Nanobody mutations against serine acetyltransferase from Lachnospira eligens

Target sequence: MIESKKEMKQWIELERKIWIKRNYPSGVKKKVFRKELLFQSVLRHAEYYSNVKGASKIIGIYWKILFKIMSSRHNVMIPLNVFGKGLLIAHLQNIVVSSNSTVGRNCCLFHGTTIGISLGKDDNGKCPVIGDGVTICAGAGVFGDIQIADDVMIASNAVVVKNIETCGAVVGGVPAKIIGMNSGWNMNQFVKGIEEE

Starting nanobody, numbered sequentially rather than by an antibody scheme: QVQLQESGGGLVQAGGSLRLSCTASGRTDDLRAMGWFRQAPGKDREFVAAIYWLNGRTDNAGSVKGRFTISRDNAKNTVYLQMNSLKPEDTAVYYCAATKSGLRLREEEADYWGQGTQVTVSS

A model of the two together, with the target as the first chain:
Amino acid sequence: MIESKKEMKQWIELERKIWIKRNYPSGVKKKVFRKELLFQSVLRHAEYYSNVKGASKIIGIYWKILFKIMSSRHNVMIPLNVFGKGLLIAHLQNIVVSSNSTVGRNCCLFHGTTIGISLGKDDNGKCPVIGDGVTICAGAGVFGDIQIADDVMIASNAVVVKNIETCGAVVGGVPAKIIGMNSGWNMNQFVKGIEEE
Amino acid sequence: QVQLQESGGGLVQAGGSLRLSCTASGRTDDLRAMGWFRQAPGKDREFVAAIYWLNGRTDNAGSVKGRFTISRDNAKNTVYLQMNSLKPEDTAVYYCAATKSGLRLREEEADYWGQGTQVTVSS
């Protein structure tokens, strides 16, 4: 949770470096303007002004309105205070996340993804608790009163409705099952490398 | 690394209220969850409530839902359990617990425990 202006600026700068390093690994020669970067900056500002009692209410209203406009324009529902620092939004399109969800640090989130309640027979109104460094690939969904361990990769179009308790597992299918172990992309290592530079 | 200190236990009449506090000290910045368990005489320890450290979201056991509220004061590294509409079956030793390794506050995944505080609800 962002609890100071310094922390907010640090999270925004880290997330900017993450996005740029992922998309331009050899570096950039000019100012990068991307909807993903702007959205994440707006998200973190809205979190700061929502979380901190001493923050300006007038400025906070501005950021909350801008956040609503950008969310509507890009067809996303990404609530405040769900995602830890180091969020990588790969493509800002058709993402829906329930406000009762908890997602750790260094999440990588692709387009068309859903994190929410289970509306079926198992609906107890609770949402997923997702660890650090989890990647949610395009079109995947994570539903219900479940937990997802650290470093799990959720394959494209997977539907996760049961606990995934093996750190670093790759899960796929409908319903999703463990199909292997992640030996490639690791968000926690990627972000650690950026923080150490 | 993390030390937990409970306070606020005591004797209260049925229908009354009590507020428990748990202060965390040490390295608390990477906690995932913190909360409360209780153990009544002759019974197993059971989950009561938890708060997620990252975002302040909460989880309550069904038996206390609507009566107990868990909250956090970030500035004091303190977690509160507000217990309202107390019943004699709420009589137990209440333990503060925290986890860095678990995604939820499960008894077997709790890395740190307080010493406990007695709550007694008289009829």

All structures and binding outcomes here are computed predictions, not measurements.

1. Predicted affinity for R104F: improved. In the starting binder, R104 of CDR3 lies against target V129 and D145, forms a salt bridge with D145 and hydrogen-bonds to the backbone of target I146. The phenylalanine finds no steady partner, and the pose shifts. Binder R32 trades its salt bridges with target D132 and D150 for a hydrogen bond to the I130 backbone. Binder N55 gains a bond to the target S99 backbone, and binder L54 exchanges its backbone bond with target M1 for packing. Contacts at 104 do not explain the gain, which may come from the rearrangement. R104F enters the baseline.

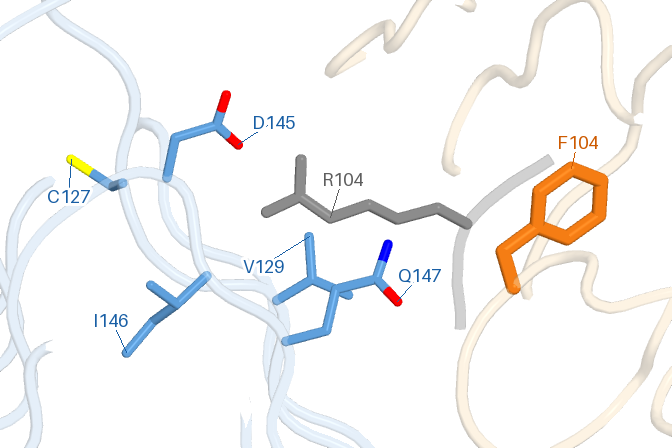
R104F near target V129, D145 and I146, with the old side chain gray, the new one orange and target residues blue. Dashes in these pictures mark polar contacts in a single prediction; the discussion ignores those that don't recur across predictions.

2. In the G102V variant, the predicted interaction is greatly weakened. Binder G102, in CDR3, only grazes target D132 and D150, yet with valine there is no reliable pose. A branched, nonpolar side chain may crowd these acidic residues, or the loop may need a backbone shape that only glycine adopts easily. The baseline keeps G102.

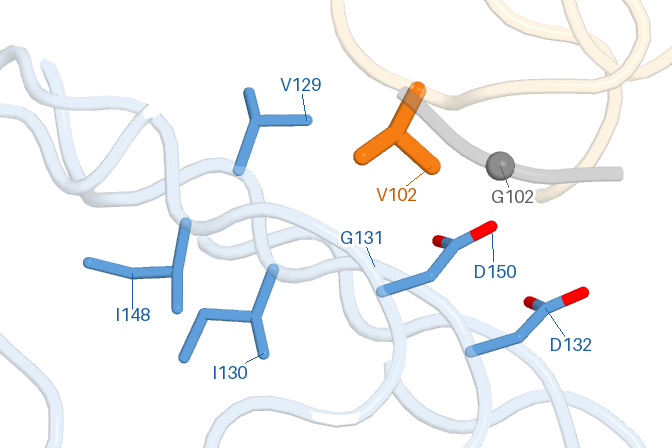
G102V with target G131, D132 and D150.

3. As a result of L54Q+K100N, predicted affinity increases. Binder L54, in CDR2, rests on target M1 and F83, whereas glutamine hydrogen-bonds to the backbone of target V82 and V103. Binder position 100, in CDR3, only brushes target R105 before and after. The pose shifts, and binder R32 regains its salt bridge with target D132 while settling against the like-charged R105. It loses its bond to target I130, and binder Y52 and N55 lose contacts with target T102 and S99, respectively. An amide suits exposed backbone, and removing a lysine near an arginine may also help, but neither mutation is tested alone. Both join the baseline.

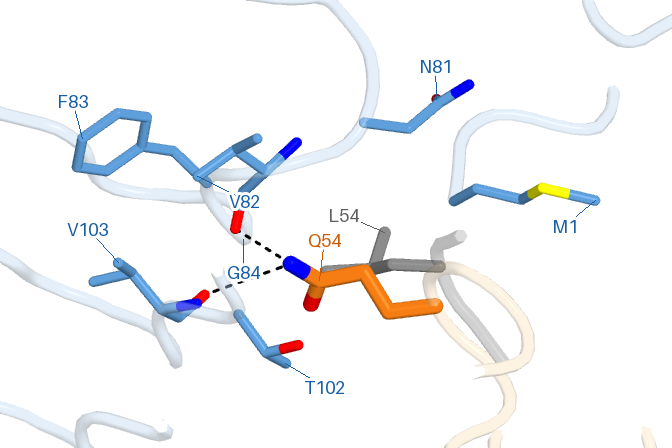
L54Q with target M1, V82, F83 and V103.

4. Checked in silico, F104D+R106F looks like a major downgrade. In the current pose, binder F104 sits on target V129, G131, Q147 and I148, while its CDR3 neighbor R106 hydrogen-bonds to target Q147. The double mutant cannot be placed with confidence. Aspartate brings charge to a largely nonpolar patch, and phenylalanine cannot replace the arginine's hydrogen bond, so either could be responsible. Neither is kept.

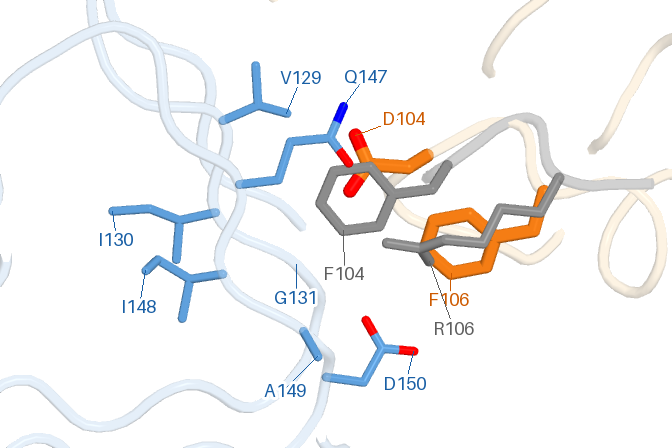
F104D+R106F laid onto the baseline pose, with target V129, G131, Q147 and I148.

5. The predicted effect of G102V, now made on the updated baseline, is strongly detrimental. The glycine has only a glancing contact with target D132, and valine again leaves the binding mode uncertain. The same result in two backgrounds suggests a need for space or backbone freedom here, so glycine stays.

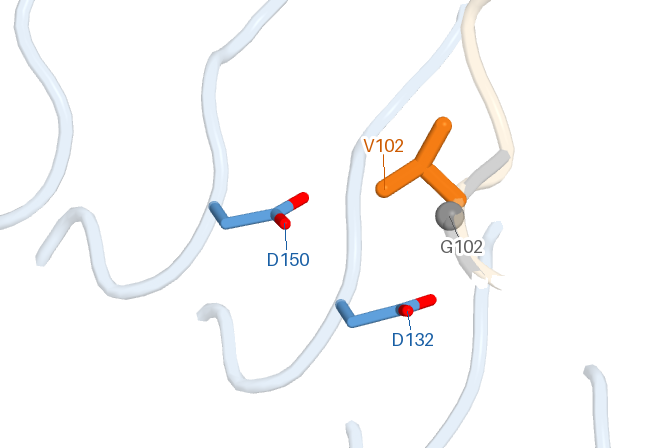
G102V laid onto the baseline pose, with target D132 and D150.

6. Predicted affinity for R57N: improved. Binder R57, in CDR2, forms a salt bridge with target D145, lies on V129 and bonds to the C127 backbone, but it also sits near the positive target K126. Asparagine instead nestles against target N100 and hydrogen-bonds to T102 and to the backbone of N100 and S101. Elsewhere, binder Y52 regains packing with target T102, binder N55 bonds to the target N81 backbone, and binder D59 bonds to target Q147. A short, neutral amide probably fits this loop better and relieves repulsion, outweighing the lost salt bridge. R57N is carried forward.

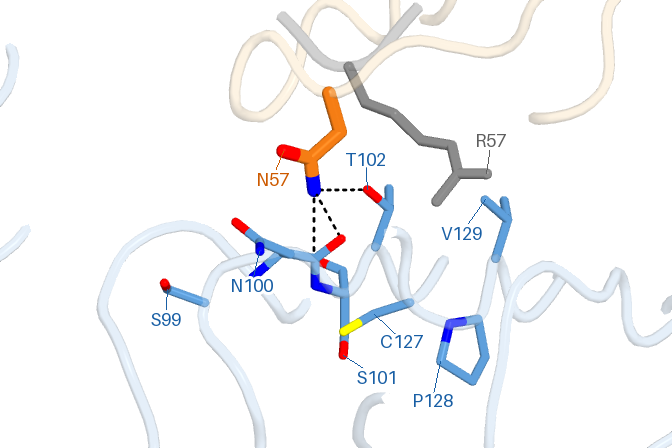
R57N with target N100, S101, T102, C127 and V129.

7. In the F104Y variant, the modelled interaction is much weaker. Binder F104 covers target V129, G131, Q147 and I148, but tyrosine yields no dependable pose. The only addition is a hydroxyl, which may lack room or become buried without a hydrogen-bond partner. The baseline retains phenylalanine.

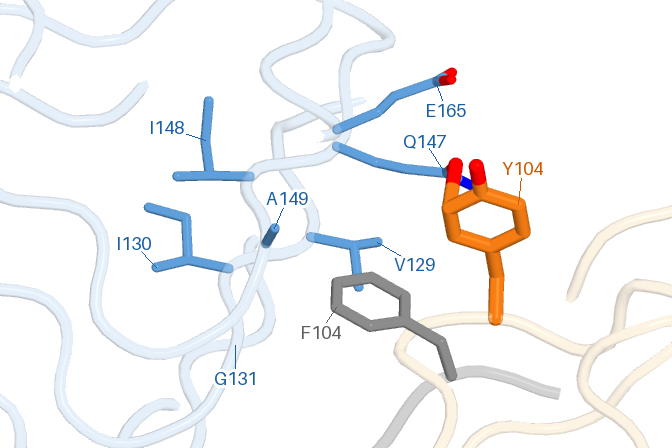
F104Y with target V129, G131, Q147 and I148.

8. As a result of R32Y+N57H, predicted affinity falls sharply. Binder R32, in CDR1, pairs with target D132 and leans on R105, while binder N57 bonds to the target loop from N100 to T102. No convincing complex emerges for the variant. Tyrosine cannot supply the salt bridge, and histidine may be too bulky to reproduce the amide's bonds, though their effects cannot be separated. Both are dropped.

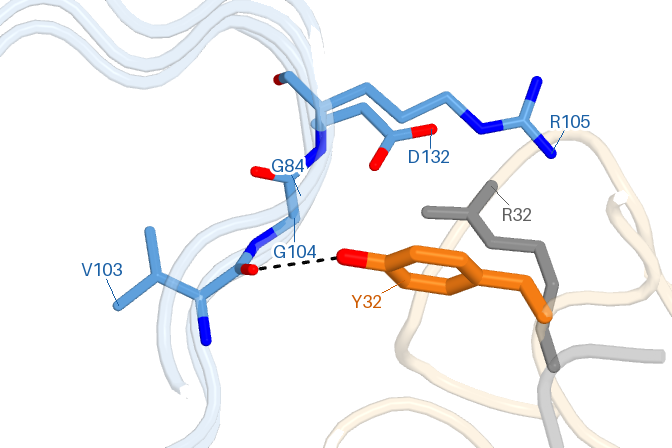
R32Y with target R105 and D132.

9. Checked in silico, Y52T+R106K looks like a large downgrade. Binder Y52, in CDR2, lies across target T102 and V129, and binder R106 bonds to target Q147. The variant has no trustworthy pose. Threonine offers much less packing surface than an aromatic ring, while lysine keeps arginine's charge but changes its reach and bonding geometry. Either change could matter, and the baseline stands.

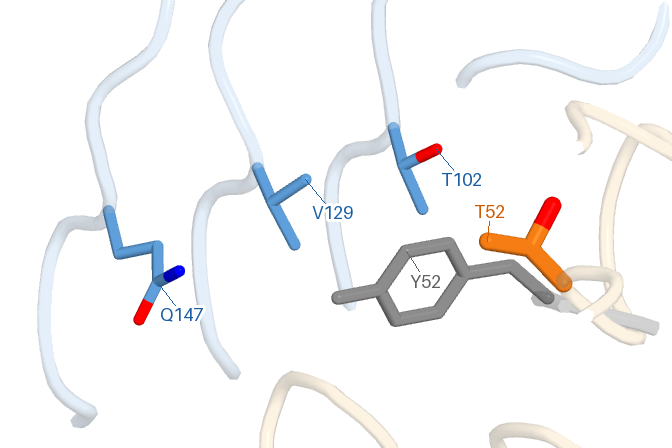
Y52T with target T102, V129 and Q147.

10. The computed effect of F104R on binding is severely detrimental. Restoring the original arginine removes the ring from the target patch around V129 and I148, and the binder's placement becomes uncertain. This agrees with round 1 and suggests that the present arrangement relies on nonpolar packing here. The reversion is not kept.

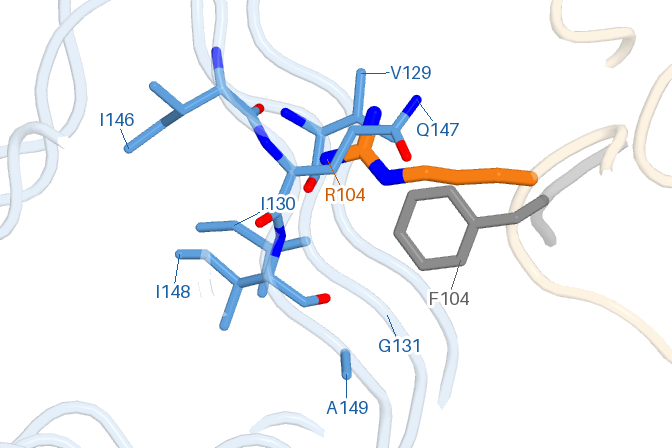
F104R laid onto the baseline pose, with target V129, G131, Q147 and I148.

11. Predicted affinity for R32Q+F104R: badly compromised. The binder gives up both the charge that pairs with target D132 and the ring that covers target V129 and I148, and no reliable pose results. Since F104R alone is already very costly, this round says little about glutamine at 32. The baseline is unchanged.

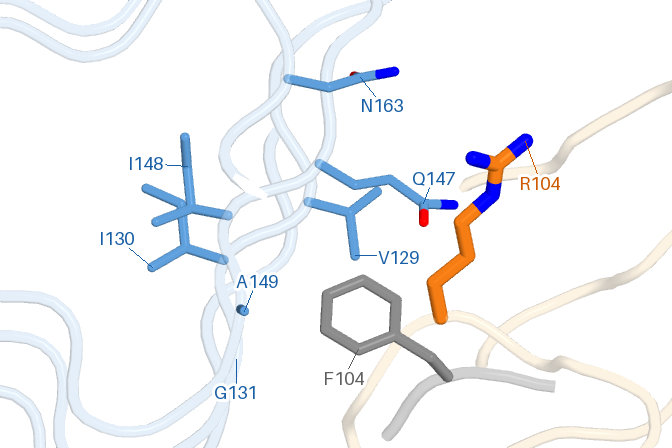
F104R laid onto the baseline pose, with target V129, I130, Q147 and I148.

12. In the R106T variant, the predicted interaction is greatly weakened. Binder R106 hydrogen-bonds to target Q147, and with threonine the complex is poorly defined. Threonine is probably too short to reach that partner. Unlike rounds 4 and 9, this round isolates position 106 and shows that it matters in its own right. Arginine stays.

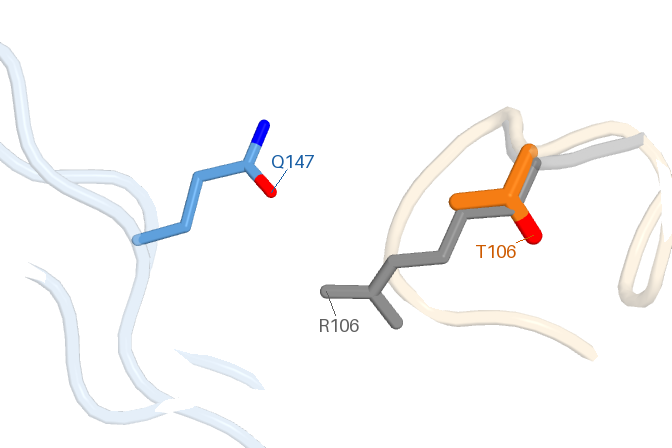
R106T laid onto the baseline pose, with target Q147.

13. As a result of L103S, expected affinity drops steeply. Binder L103, in CDR3, presses against target T102 and V129, the same residues that binder Y52 contacts. The serine variant has no credible placement. A small polar side chain would likely leave a gap in this nonpolar cluster. Leucine is retained.

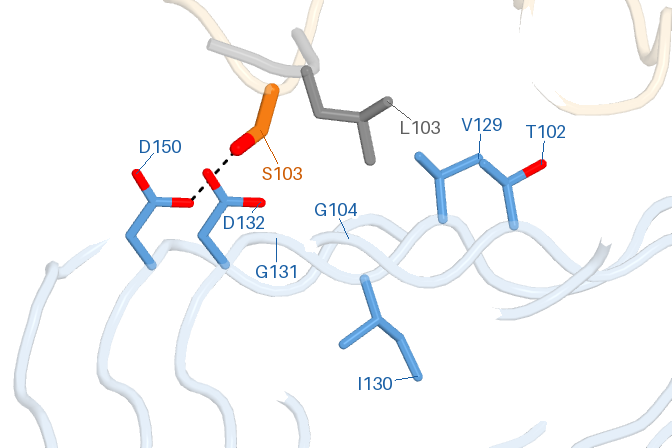
L103S with target T102 and V129.

14. Checked in silico, R106N looks like a severe downgrade. Arginine's bond to target Q147 gives way to an uncertain pose. Asparagine can donate hydrogen bonds, but like threonine it is short and neutral, so reach, charge or both appear to count. The baseline keeps R106.

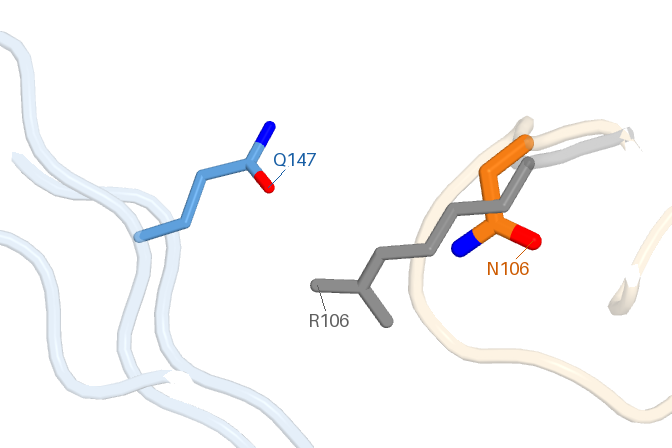
R106N laid onto the baseline pose, with target Q147.

15. The predicted effect of N55T is strongly detrimental. Binder N55, in CDR2, rests against target N81 and hydrogen-bonds to T102 and to the backbone of N81 and S101. With threonine, no binding mode is well supported. Its hydroxyl, on a shorter, branched side chain, probably cannot bridge the two target loops as the amide does. Asparagine remains.

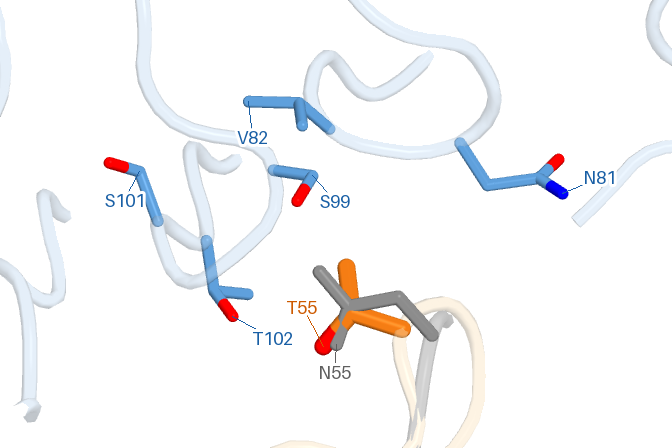
N55T laid onto the baseline pose, with target N81, S101 and T102.

16. Predicted affinity for D59Q: compromised. Binder D59, in CDR2, hydrogen-bonds to target Q147 despite lying near the like-charged target D145. Glutamine removes that charge but only skims Q147, while binder Q54 picks up packing with target T102. The lost hydrogen bond seems to be worth more than the relief of repulsion and the new contact, and aspartate stays.

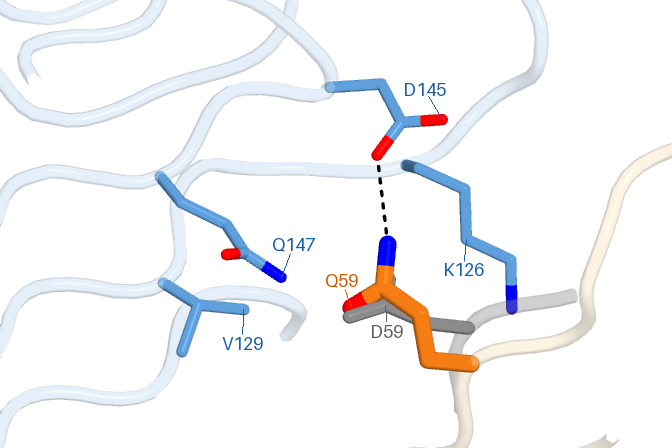
D59Q with target D145 and Q147.

17. In the T58Q variant, the predicted interaction is roughly preserved. Binder T58, in CDR2, hydrogen-bonds to target K126 through both backbone and side chain, whereas glutamine makes only marginal contact. Bonds to a flexible lysine may be worth little because water readily replaces them. With no clear gain, the baseline keeps T58.

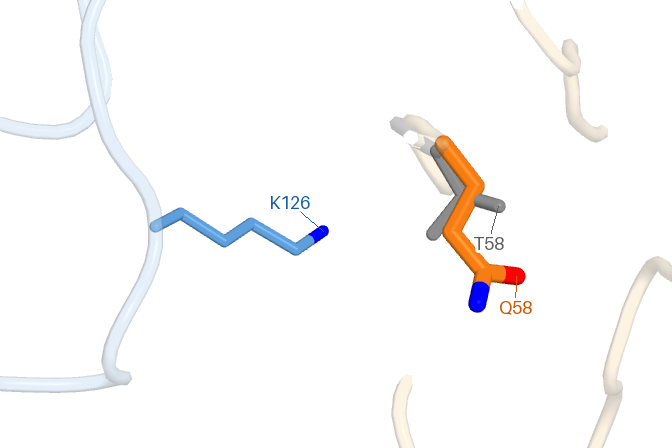
T58Q with target K126.

18. As a result of Y52R+F104R, predicted affinity decreases greatly. Binder R52 keeps the tyrosine's packing with target T102 and V129 and adds a hydrogen bond to T102. Binder R104 still touches target V129 and forms a salt bridge with D145, but no longer covers G131, Q147 and I148. The pose shifts: binder R32 and R72 gain salt bridges with target D150 and E3, respectively, and binder Q54 gains a backbone bond with target M1. Meanwhile, binder R32 leaves target R105, and binder N57 loses its bond to the target N100 backbone. The added salt bridges apparently do not repay these losses. F104R is harmful alone, so the part played by Y52R is unclear. Neither is kept.

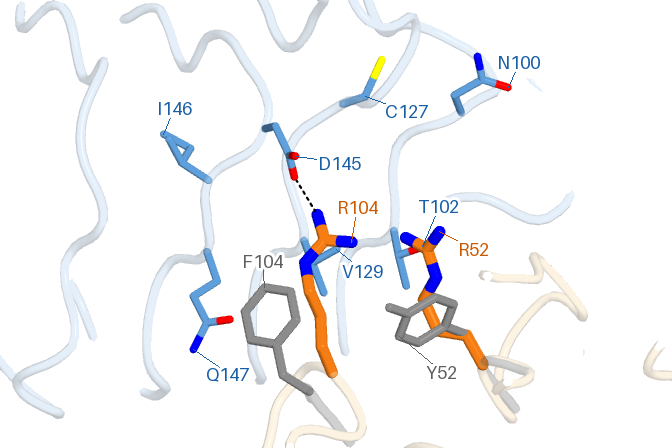
Y52R+F104R with the baseline binder laid onto the new pose, showing target T102, V129, D145 and Q147.

The best design overall carries L54Q+R57N+K100N+R104F. It is predicted to bind far better than the starting nanobody, with a confidently modelled interface.

Its sequence is: QVQLQESGGGLVQAGGSLRLSCTASGRTDDLRAMGWFRQAPGKDREFVAAIYWQNGNTDNAGSVKGRFTISRDNAKNTVYLQMNSLKPEDTAVYYCAATNSGLFLREEEADYWGQGTQVTVSS

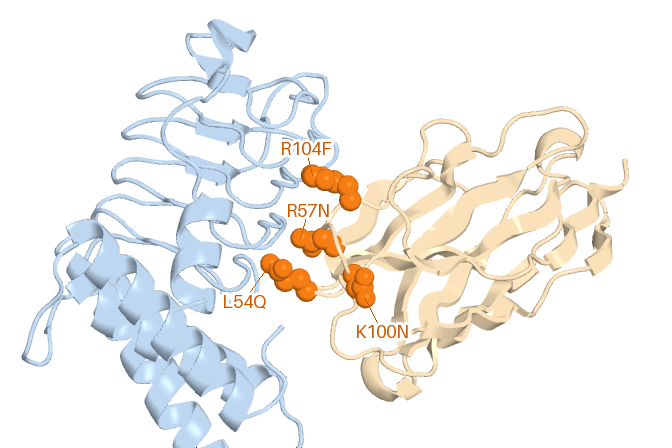
The whole final complex, with the target pale blue, the binder pale orange and the side chains of L54Q+R57N+K100N+R104F as orange spheres.

For this target, the predictions favor neutral amides in CDR2 that bond to exposed loop backbone. Binder N55 and N57 engage target N81 and N100 to T102, and binder Q54 reaches target V82 and V103, although its benefit is seen only together with K100N. They also favor nonpolar packing around target V129, with leucine at binder position 103, phenylalanine at 104 and probably tyrosine at 52. Around that core, they support keeping binder R106 and D59 for their bonds to target Q147, glycine at binder position 102 and, less certainly, binder R32 opposite target D132. Binder position 58 tolerates glutamine.

The changes to avoid in the binder, by these predictions, are charge or an added hydroxyl at 104, a small polar residue at 103, valine at 102, threonine at 55, glutamine at 59 and short neutral side chains at 106. Extra salt bridges appear to be a poor trade for well-fitted packing and backbone hydrogen bonds.